Q: What chemical problem does this site on the YchJ-like middle NTF2-like domain-containing protein from Bacillota pose?

A: It mixes aromatic and aliphatic side chains with charged groups and exposed backbone. A binder has to cover greasy surface while compensating polar groups for the water they lose. Every structure and binding outcome here is computed, not measured.

Q: The target sequence is: MDLLQKVGRNDSCPCGSGRKYKTCCGLYHARIQYPDTVESLIRSRFTAYAIGDVDYLWRTTHPDNPARAGKTEAQFKRETLLYCSKVDFTRLVIHQTESEDENGISRGTLTAWFRIPGRPEDSFTERSEFKREDGRLLYLNGTELESPPAQQAQGADD

The starting minibinder, our initial baseline, is: SEAEARRAGYEIAAALLAGATDEEARRSSRPIVRVMFFGSPDDFDFYLFESYMELLAERLAARARQ

The predicted pose of the binder on its target:
């Protein structure tokens, strides 16, 4: 299946890191590396939504997530591709990450900007949860926050 | 059942858009788009999203004809 939106290897990565796609999210999409931090997982999944890489989204969703539990891989990919075809993700900001807690849950708070046809650009803020399965960090679930956290003076390093 | 979830999703999408101002419609799209983000949705969430996008497109097309 062709991607909904192709990205050139030398294009700026859709995740907003300032790096070329091939040396940023492209490494994860091409299975050259697996993201090992909350930040890299958020960036690579956001980019996958932006370009319609539903195979990557399937591979990085935790089995206990409702979108995966109770759906076949084919059903998940079909529904997710429709979503990616209707929503144009335009910008990502990662506000903070939180280290793994006593229950094995890591967290990241992000704002994603999007556009749907005929509507002005909008955004949402999510506090996402991630959990390891066989050593790989996977997206588990998340909750919406009413507004982004206050702007931090220093950038995130993780 | 699948039919019940599809009907519920359509009814809620229709209710969210019925008589809504553009700002109200904008606000309702945000949680619908978010819940589909990162691959979290269950079947009901997907049917709501699908119906919402279809009805919104119809609303925009109707406005453009006027």
């Amino acid at each position: 299946m062709d991607l909904l939106q192709k990205v050139g290897r030398n294009d700026s990565c859709p995740c907003g890191s300032g790096r070329k796609y091939k040396t940023c999210c492209g490494l994860y999409h091409a299975r050259i590396q697996y993201p090992d931090t909350v930040e890299s997982l958020i960036r690579s999944r956001f980019t996958a939504y932006a370009i319609g890489d539903v195979d990557y989204l399937w591979r990085t969703t935790h089995p206990d997530n409702p979108a995966r539990a109770g759906k076949t891989e084919a059903q998940f990919k079909r529904e997710t591709l429709l979503y990616c075809s209707k929503v144009d993700f335009t910008r990502l900001v990662i506000h903070q990450t939180e280290s793994e807690d006593e229950n094995g849950i890591s967290r990241g708070t992000l704002t994603a900007w999007f556009r749907i046809p005929g509507r002005p650009e909008d955004s949402f803020t999510e506090r996402s949860e991630f959990k390891r399965e066989d050593g790989r960090l996977l997206y588990l679930n998340g909750t919406e926050l009413e507004s982004p956290p206050a702007q931090q003076a220093q950038g995130a390093d993780d | 059942s699948e039919a019940e979830a599809r009907r519920a999703g359509y009814e809620i999408a229709a209710a969210l858009l019925a008589g809504a101002t553009d700002e109200e419609a904008r606000r309702s799209s945000r949680p619908i788009v978010r819940v589909m983000f990162f691959g979290s949705p269950d079947d009901f969430d997907f049917y709501l999203f699908e119906s919402y996008m279809e009805l919104l497109a119809e609303r925009l097309a109707a406005r453009a004809r006027q």

True or false: V33A in the binder changes binding very little.

A: False; predicted binding deteriorates sharply. Binder Val33, in helix 2, nestles against target Tyr83, Val87 and Phe114, and its backbone hydrogen-bonds to that tyrosine. The mutant cannot be placed reliably, perhaps because alanine underfills this hydrophobic patch. The baseline stays, as it does unless a mutant beats it.

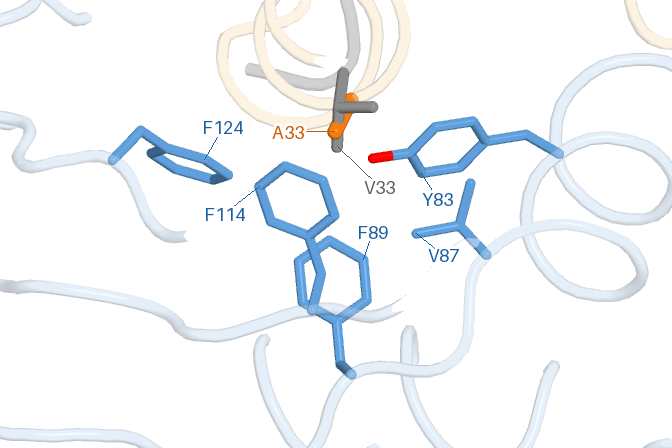
V33A near target Tyr83, Val87 and Phe114, with the old side chain gray, the new one orange and target residues blue. Each close-up shows one of several predicted models, with close polar atoms joined by dashes; only those that persist from model to model count as bonds in the text.

Q: Assume G39L is introduced. Is binding predicted to drop?

A: Yes, steeply. Binder Gly39 sits in a loop, just grazing target Asn65 and Ala67. With leucine, no convincing bound arrangement emerges. The loop may need glycine's small size or backbone freedom.

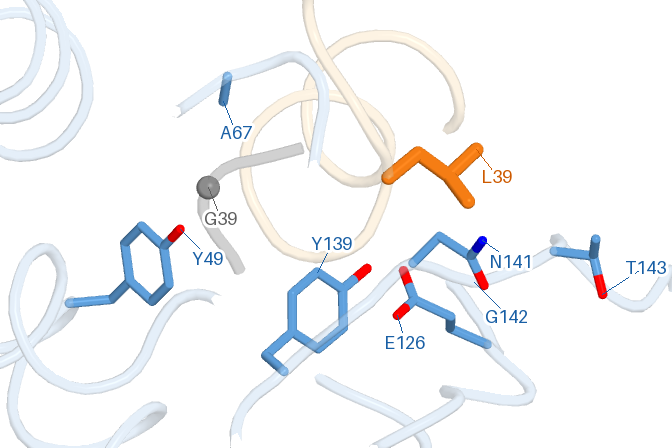
G39L laid onto the baseline pose, near target Ala67, Tyr139 and Asn141.

Q: In deciding what to keep, should we expect L56A to bind worse than the baseline?

A: Yes, it is predicted to be far worse. Binder Leu56, in helix 3, rests on target Ile116 and Arg119, whereas the mutant's placement is uncertain. Alanine is probably too short to reach them.

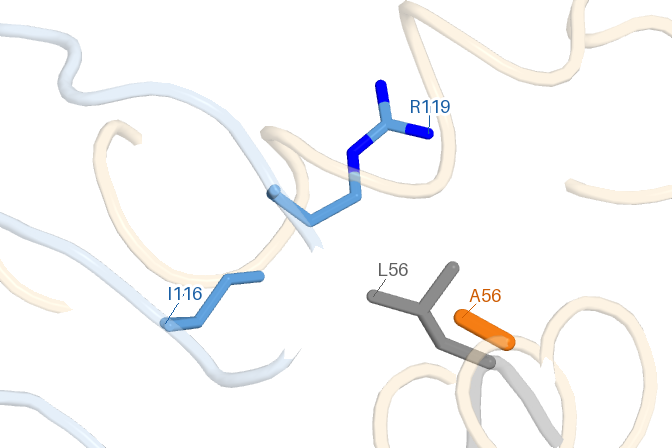
L56A laid onto the baseline pose, beside target Ile116 and Arg119.

Q: How would you characterise the impact of F38L on the bound state?

A: Its modelled stability is essentially unaltered. Binder Phe38, in helix 2, contacts target Arg45, Leu110 and Tyr139. Leucine keeps target Tyr139, meets Gly142 and makes a backbone hydrogen bond to Asn65, while binder Ser40 gains packing. These gains plausibly offset the losses.

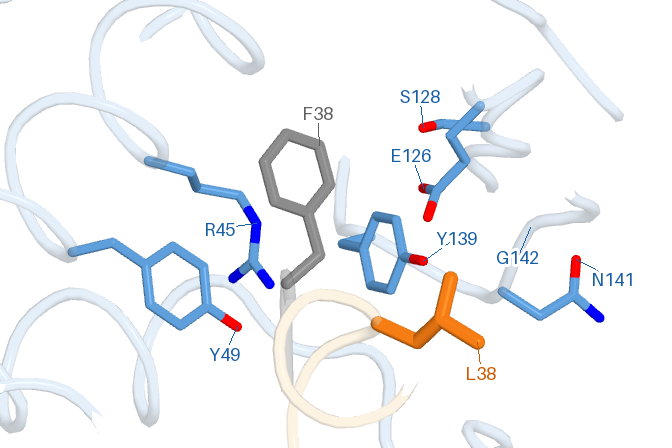
F38L among target Arg45, Tyr139 and Gly142.

Q: Tell me whether G39W affects binding.

A: It seems to: predicted binding weakens greatly. Glycine's light touch on target Asn65 and Ala67 gives way to a complex with no dependable geometry. As with leucine, bulk or lost flexibility may disrupt the binder's loop.

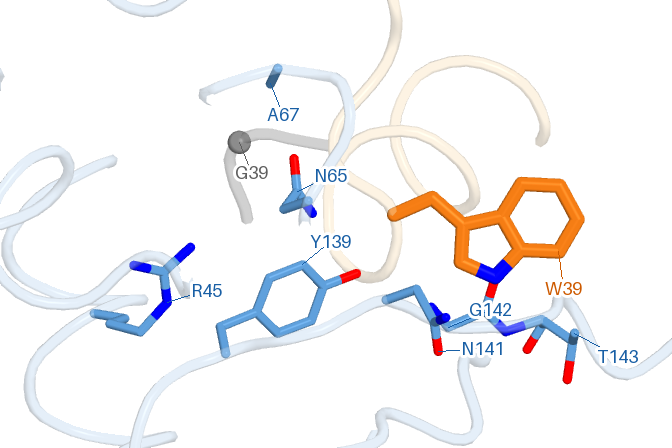
G39W laid onto the baseline pose, near target Asn65, Ala67 and Asn141.

Q: True or false: A25I changes binding very little.

A: False; predicted binding improves greatly. Binder Ala25, in helix 2, hardly reaches target Arg119, but isoleucine lies against it, probably using the hydrocarbon stretch of arginine's side chain. Binder Leu60 also gains that arginine and binder Val33 gains target Ile116, although binder Arg26 loses its salt bridge to target Asp122. This mutant becomes the baseline.

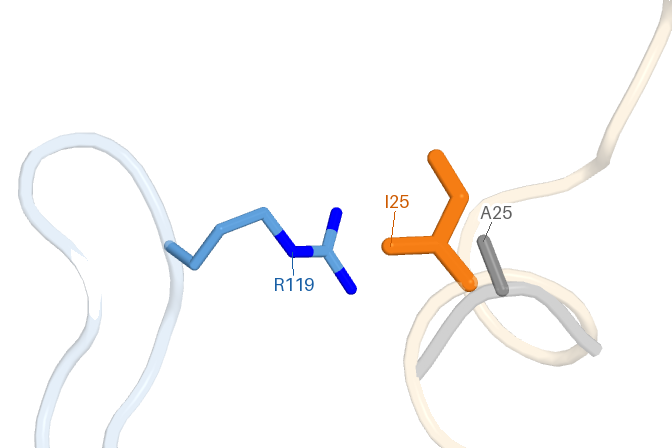
A25I beside target Arg119.

Q: Suppose F49Y is introduced. Is binding predicted to drop?

A: Yes, by a lot. Binder Phe49, in helix 3, lies against target Tyr83, Lys86 and Val87. Tyrosine retains these neighbours and adds a hydrogen bond to the Tyr83 backbone, so the contacts don't explain the drop. Stripping water from the hydroxyl might cost more than that bond repays.

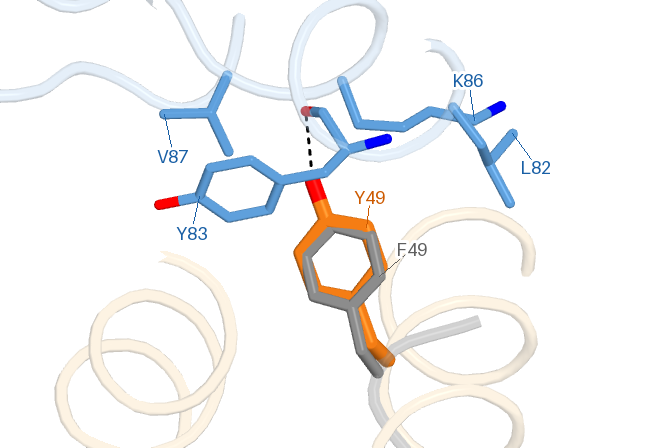
F49Y beside target Tyr83, Lys86 and Val87.

Q: Should the F38R mutant bind worse than the baseline?

A: No, it is expected to bind better. In this baseline, binder Phe38 touches target Glu126 and Tyr139. Arginine instead meets target Gly142 and hydrogen-bonds to Asn141 and, through its backbone, Asn65. A long side chain with a polar tip may suit these polar surroundings. F38R joins A25I in the baseline.

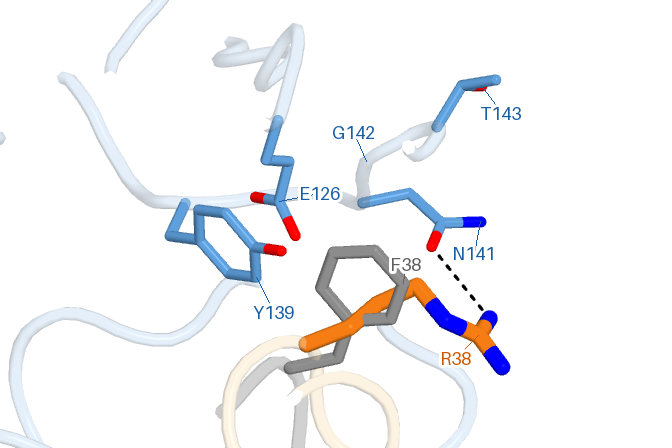
F38R among target Glu126, Tyr139, Asn141 and Gly142.

Q: What does P41S do to the bound state?

A: Its predicted stability is about the same. Binder Pro41, in the loop, skims target Pro66 and Ala67. Serine settles against Pro66, apparently too marginal a contact to matter.

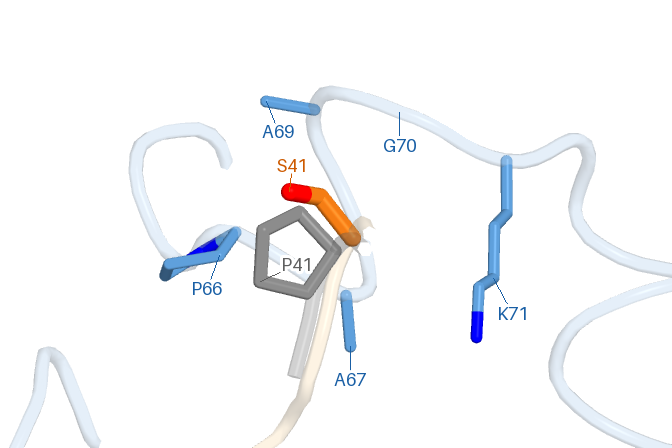
P41S near target Pro66 and Ala67.

Q: Tell me whether P41D affects binding.

A: It doesn't appear to in the predictions. Aspartate likewise turns a glancing contact into packing against target Pro66. Elsewhere, binder Arg34 gains a hydrogen bond and binder Phe37 loses one. This loop position seems to tolerate a negative charge.

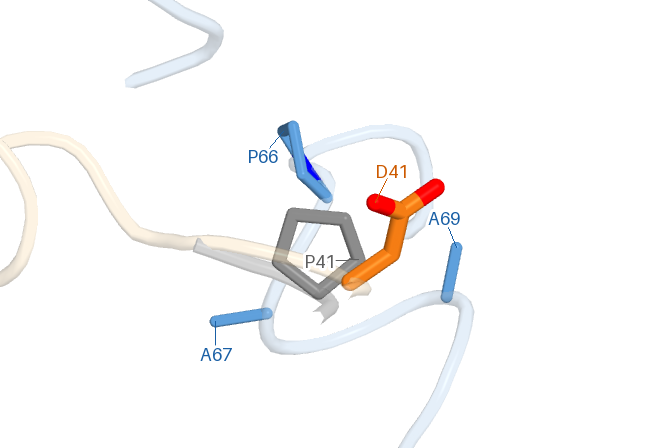
P41D near target Pro66, Ala67 and Ala69.

Q: True or false: F37V+L60N changes binding very little.

A: False; computed binding deteriorates severely. Binder Phe37, in helix 2, contacts target Tyr49, Tyr83, Phe89, Phe124 and Glu126; of these, valine keeps only the tyrosines. In helix 3, replacing binder Leu60 trades packing against target Gly118 and Arg119 for a hydrogen bond to the Pro117 backbone. Underfilling the aromatic pocket is a plausible cause, but neither substitution is assessed alone.

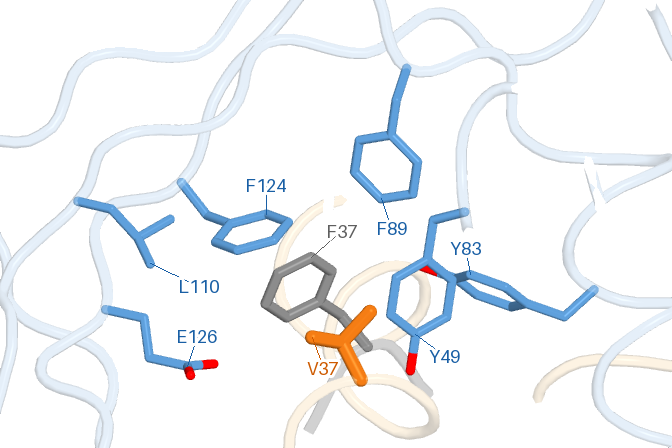
F37V among target Tyr49, Tyr83, Phe89 and Phe124.

Q: Assume R30K+R38E is introduced. Is binding predicted to drop?

A: Yes, it is predicted to drop. In helix 2, lysine preserves binder Arg30's salt bridge to target Asp122 and hydrogen bond to the Ser123 backbone. Binder Glu38 loses arginine's bond to target Asn141 and pairs with Arg45, but approaches the negatively charged Glu126. Repulsion may contribute, though the substitutions' effects cannot be separated.

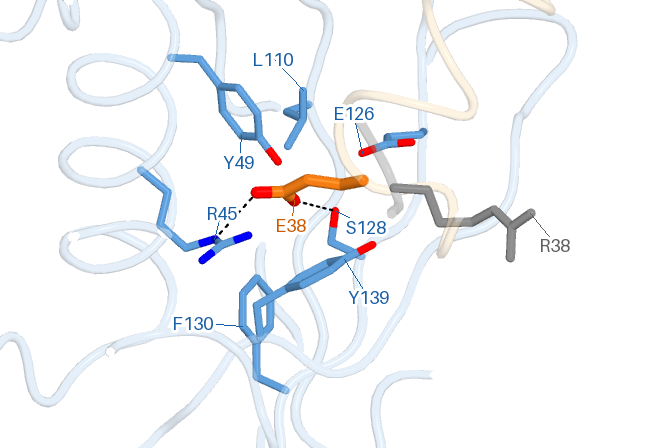
R38E among target Arg45, Glu126 and Tyr139.

Q: Would R34F+E50K be expected to bind worse than the baseline?

A: No, it is predicted to bind about equally. Binder Arg34, in helix 2, lies on target Phe124 and forms salt bridges with Glu126 and Glu144. Phenylalanine gives up the bridges but packs against those residues and Thr143, which may compensate. Binder position 50, in helix 3, touches target Leu82 with either charge.

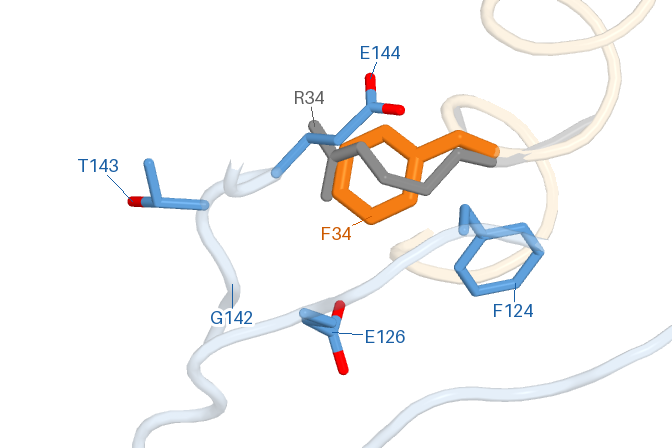
R34F beside target Phe124, Glu126, Thr143 and Glu144.

Q: How would you describe the effect of F49A on the bound state?

A: The modelled complex is strongly destabilised. Where binder Phe49 covers target Tyr83, Lys86 and Val87, alanine merely brushes Tyr83. Binder Val33 and Phe37 also lose their backbone hydrogen bonds to that tyrosine, suggesting that the ring helps seat helix 2 as well.

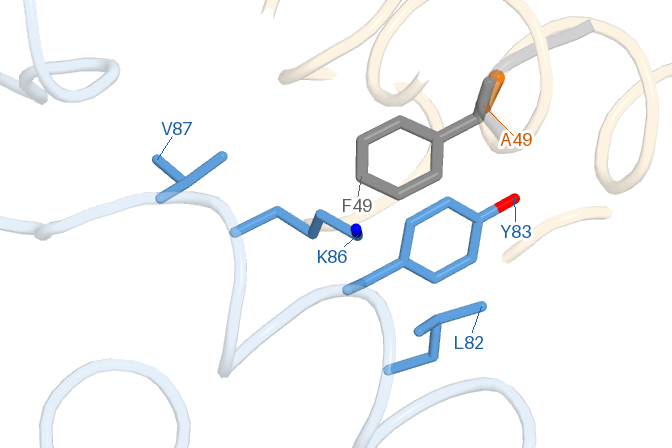
F49A beside target Tyr83, Lys86 and Val87.

Q: Tell me whether R34Y+P41G affects binding.

A: It seems to: predicted binding improves. Binder Tyr34 lies against target Phe124, Glu126 and Glu144, replacing arginine's salt bridges with hydrogen bonds to Glu126 and the Glu144 backbone. Binder Gly41, like proline, only skims the target. A ring that also hydrogen-bonds may help, as may a freer loop, so the credit belongs to the pair. Both enter the baseline.

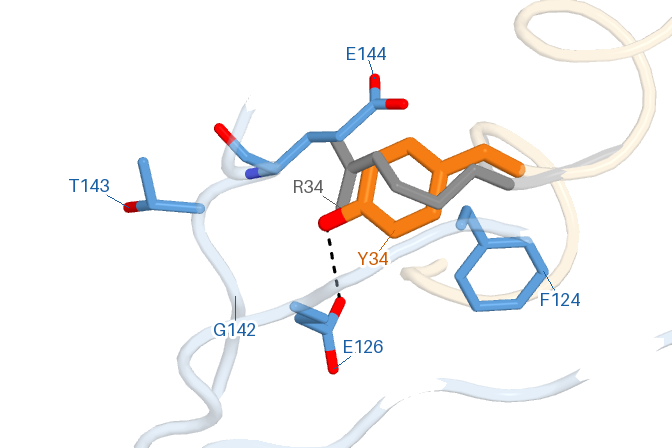
R34Y beside target Phe124, Glu126 and Glu144.

Q: True or false: D22K changes binding very little.

A: False; predicted binding deteriorates. Binder Asp22, in helix 2, holds target Arg119 through a salt bridge and a backbone hydrogen bond. Lysine makes no lasting contact, consistent with losing a complementary charge.

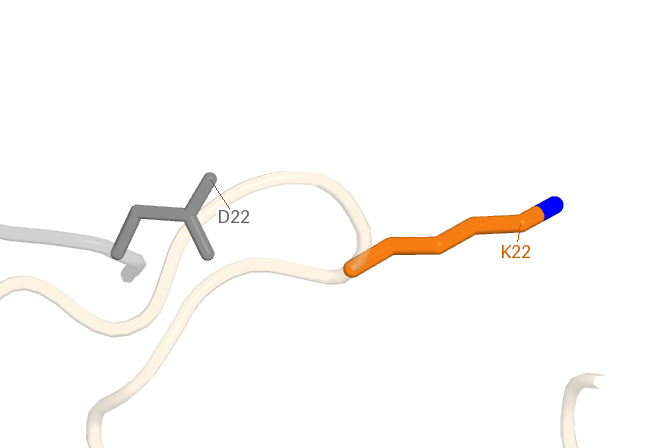
D22K with the old binder laid onto the new pose, and no target residue close enough to draw.

Q: Suppose R26K is introduced. Is binding predicted to drop?

A: No, it is predicted to stay level. In this baseline, binder Arg26 in helix 2 leans on target Asp122 without a salt bridge. Lysine, also long and positive, does the same.

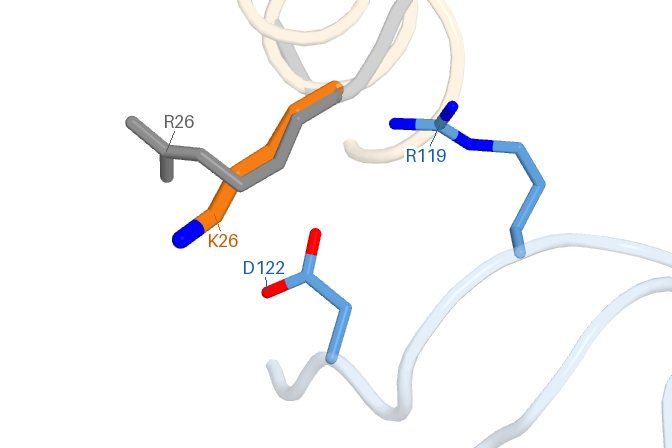
R26K near target Arg119 and Asp122.

Q: Should the G41S mutant bind worse than the baseline?

A: No, the prediction is about the same. Binder Gly41 grazes target Pro66, Ala67, Gly70 and Lys71, while serine rests on Pro66. Glycine's particular flexibility therefore seems unnecessary here, though the baseline retains it.

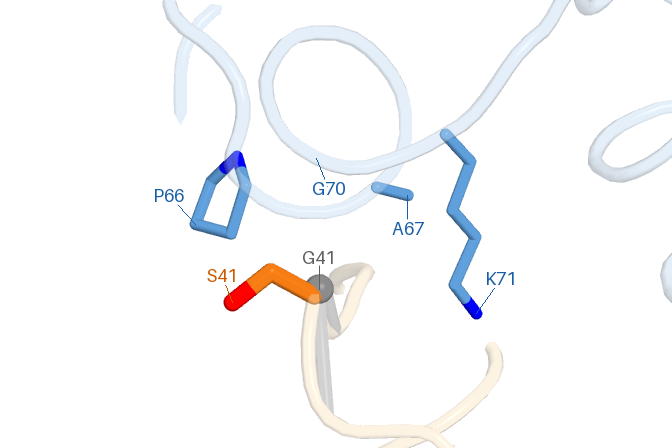
G41S near target Pro66, Ala67, Gly70 and Lys71.

Q: How would you characterise the impact of Y34L+F46Y on the bound state?

A: It is predicted to be greatly destabilised. Binder Leu34 still touches target Phe124 and Glu144, but lacks tyrosine's hydrogen bonds and its contact with Glu126. Binder position 46, in helix 3, meets target Glu79 and Leu82 with either ring. The losses point towards Y34L, but a penalty from F46Y cannot be excluded.

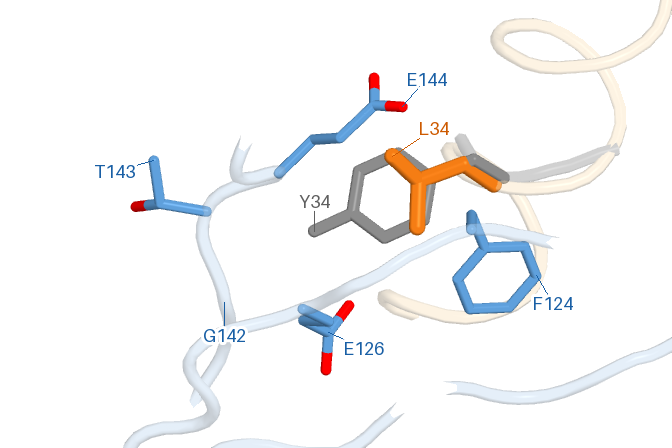
Y34L beside target Phe124, Glu126 and Glu144.

Q: Which design ranks best overall?

A: The one carrying A25I+R34Y+F38R+P41G, which is predicted to bind far better than the start and has a confidently modelled interface. Its sequence is: SEAEARRAGYEIAAALLAGATDEEIRRSSRPIVYVMFRGSGDDFDFYLFESYMELLAERLAARARQ

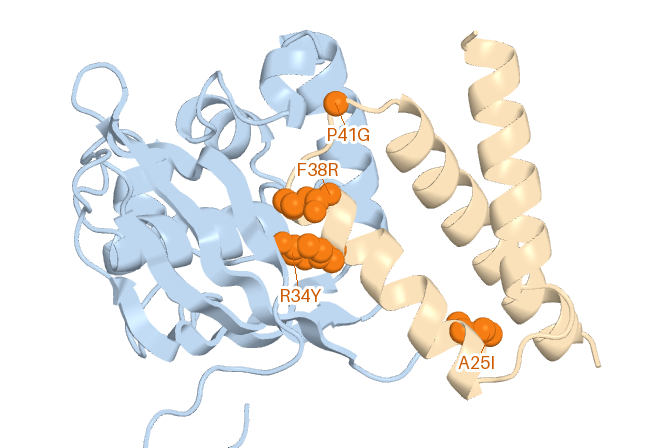
The whole final complex, with the target pale blue, the binder pale orange and side chains that differ from the start as orange spheres.

Q: What does this target want from a binder?

A: The predictions favour a hydrophobic centre, with binder Val33, Phe49 and probably Phe37 gathered around target Tyr83. Along the target loop bearing Arg119, they favour large aliphatic side chains, binder Ile25 and Leu56, plus the negative charge of binder Asp22. On the more polar side, they favour binder Arg38 and, judging only from paired substitutions, a hydrogen-bonding ring at binder position 34. Binder position 41 accepts several small residues, and position 26 takes arginine or lysine.

Within the binder, the predictions argue against alanine at 33, 49 or 56, a hydroxyl on the ring at 49, lysine at 22, bulky replacements for Gly39 and, less certainly, an acid at 38.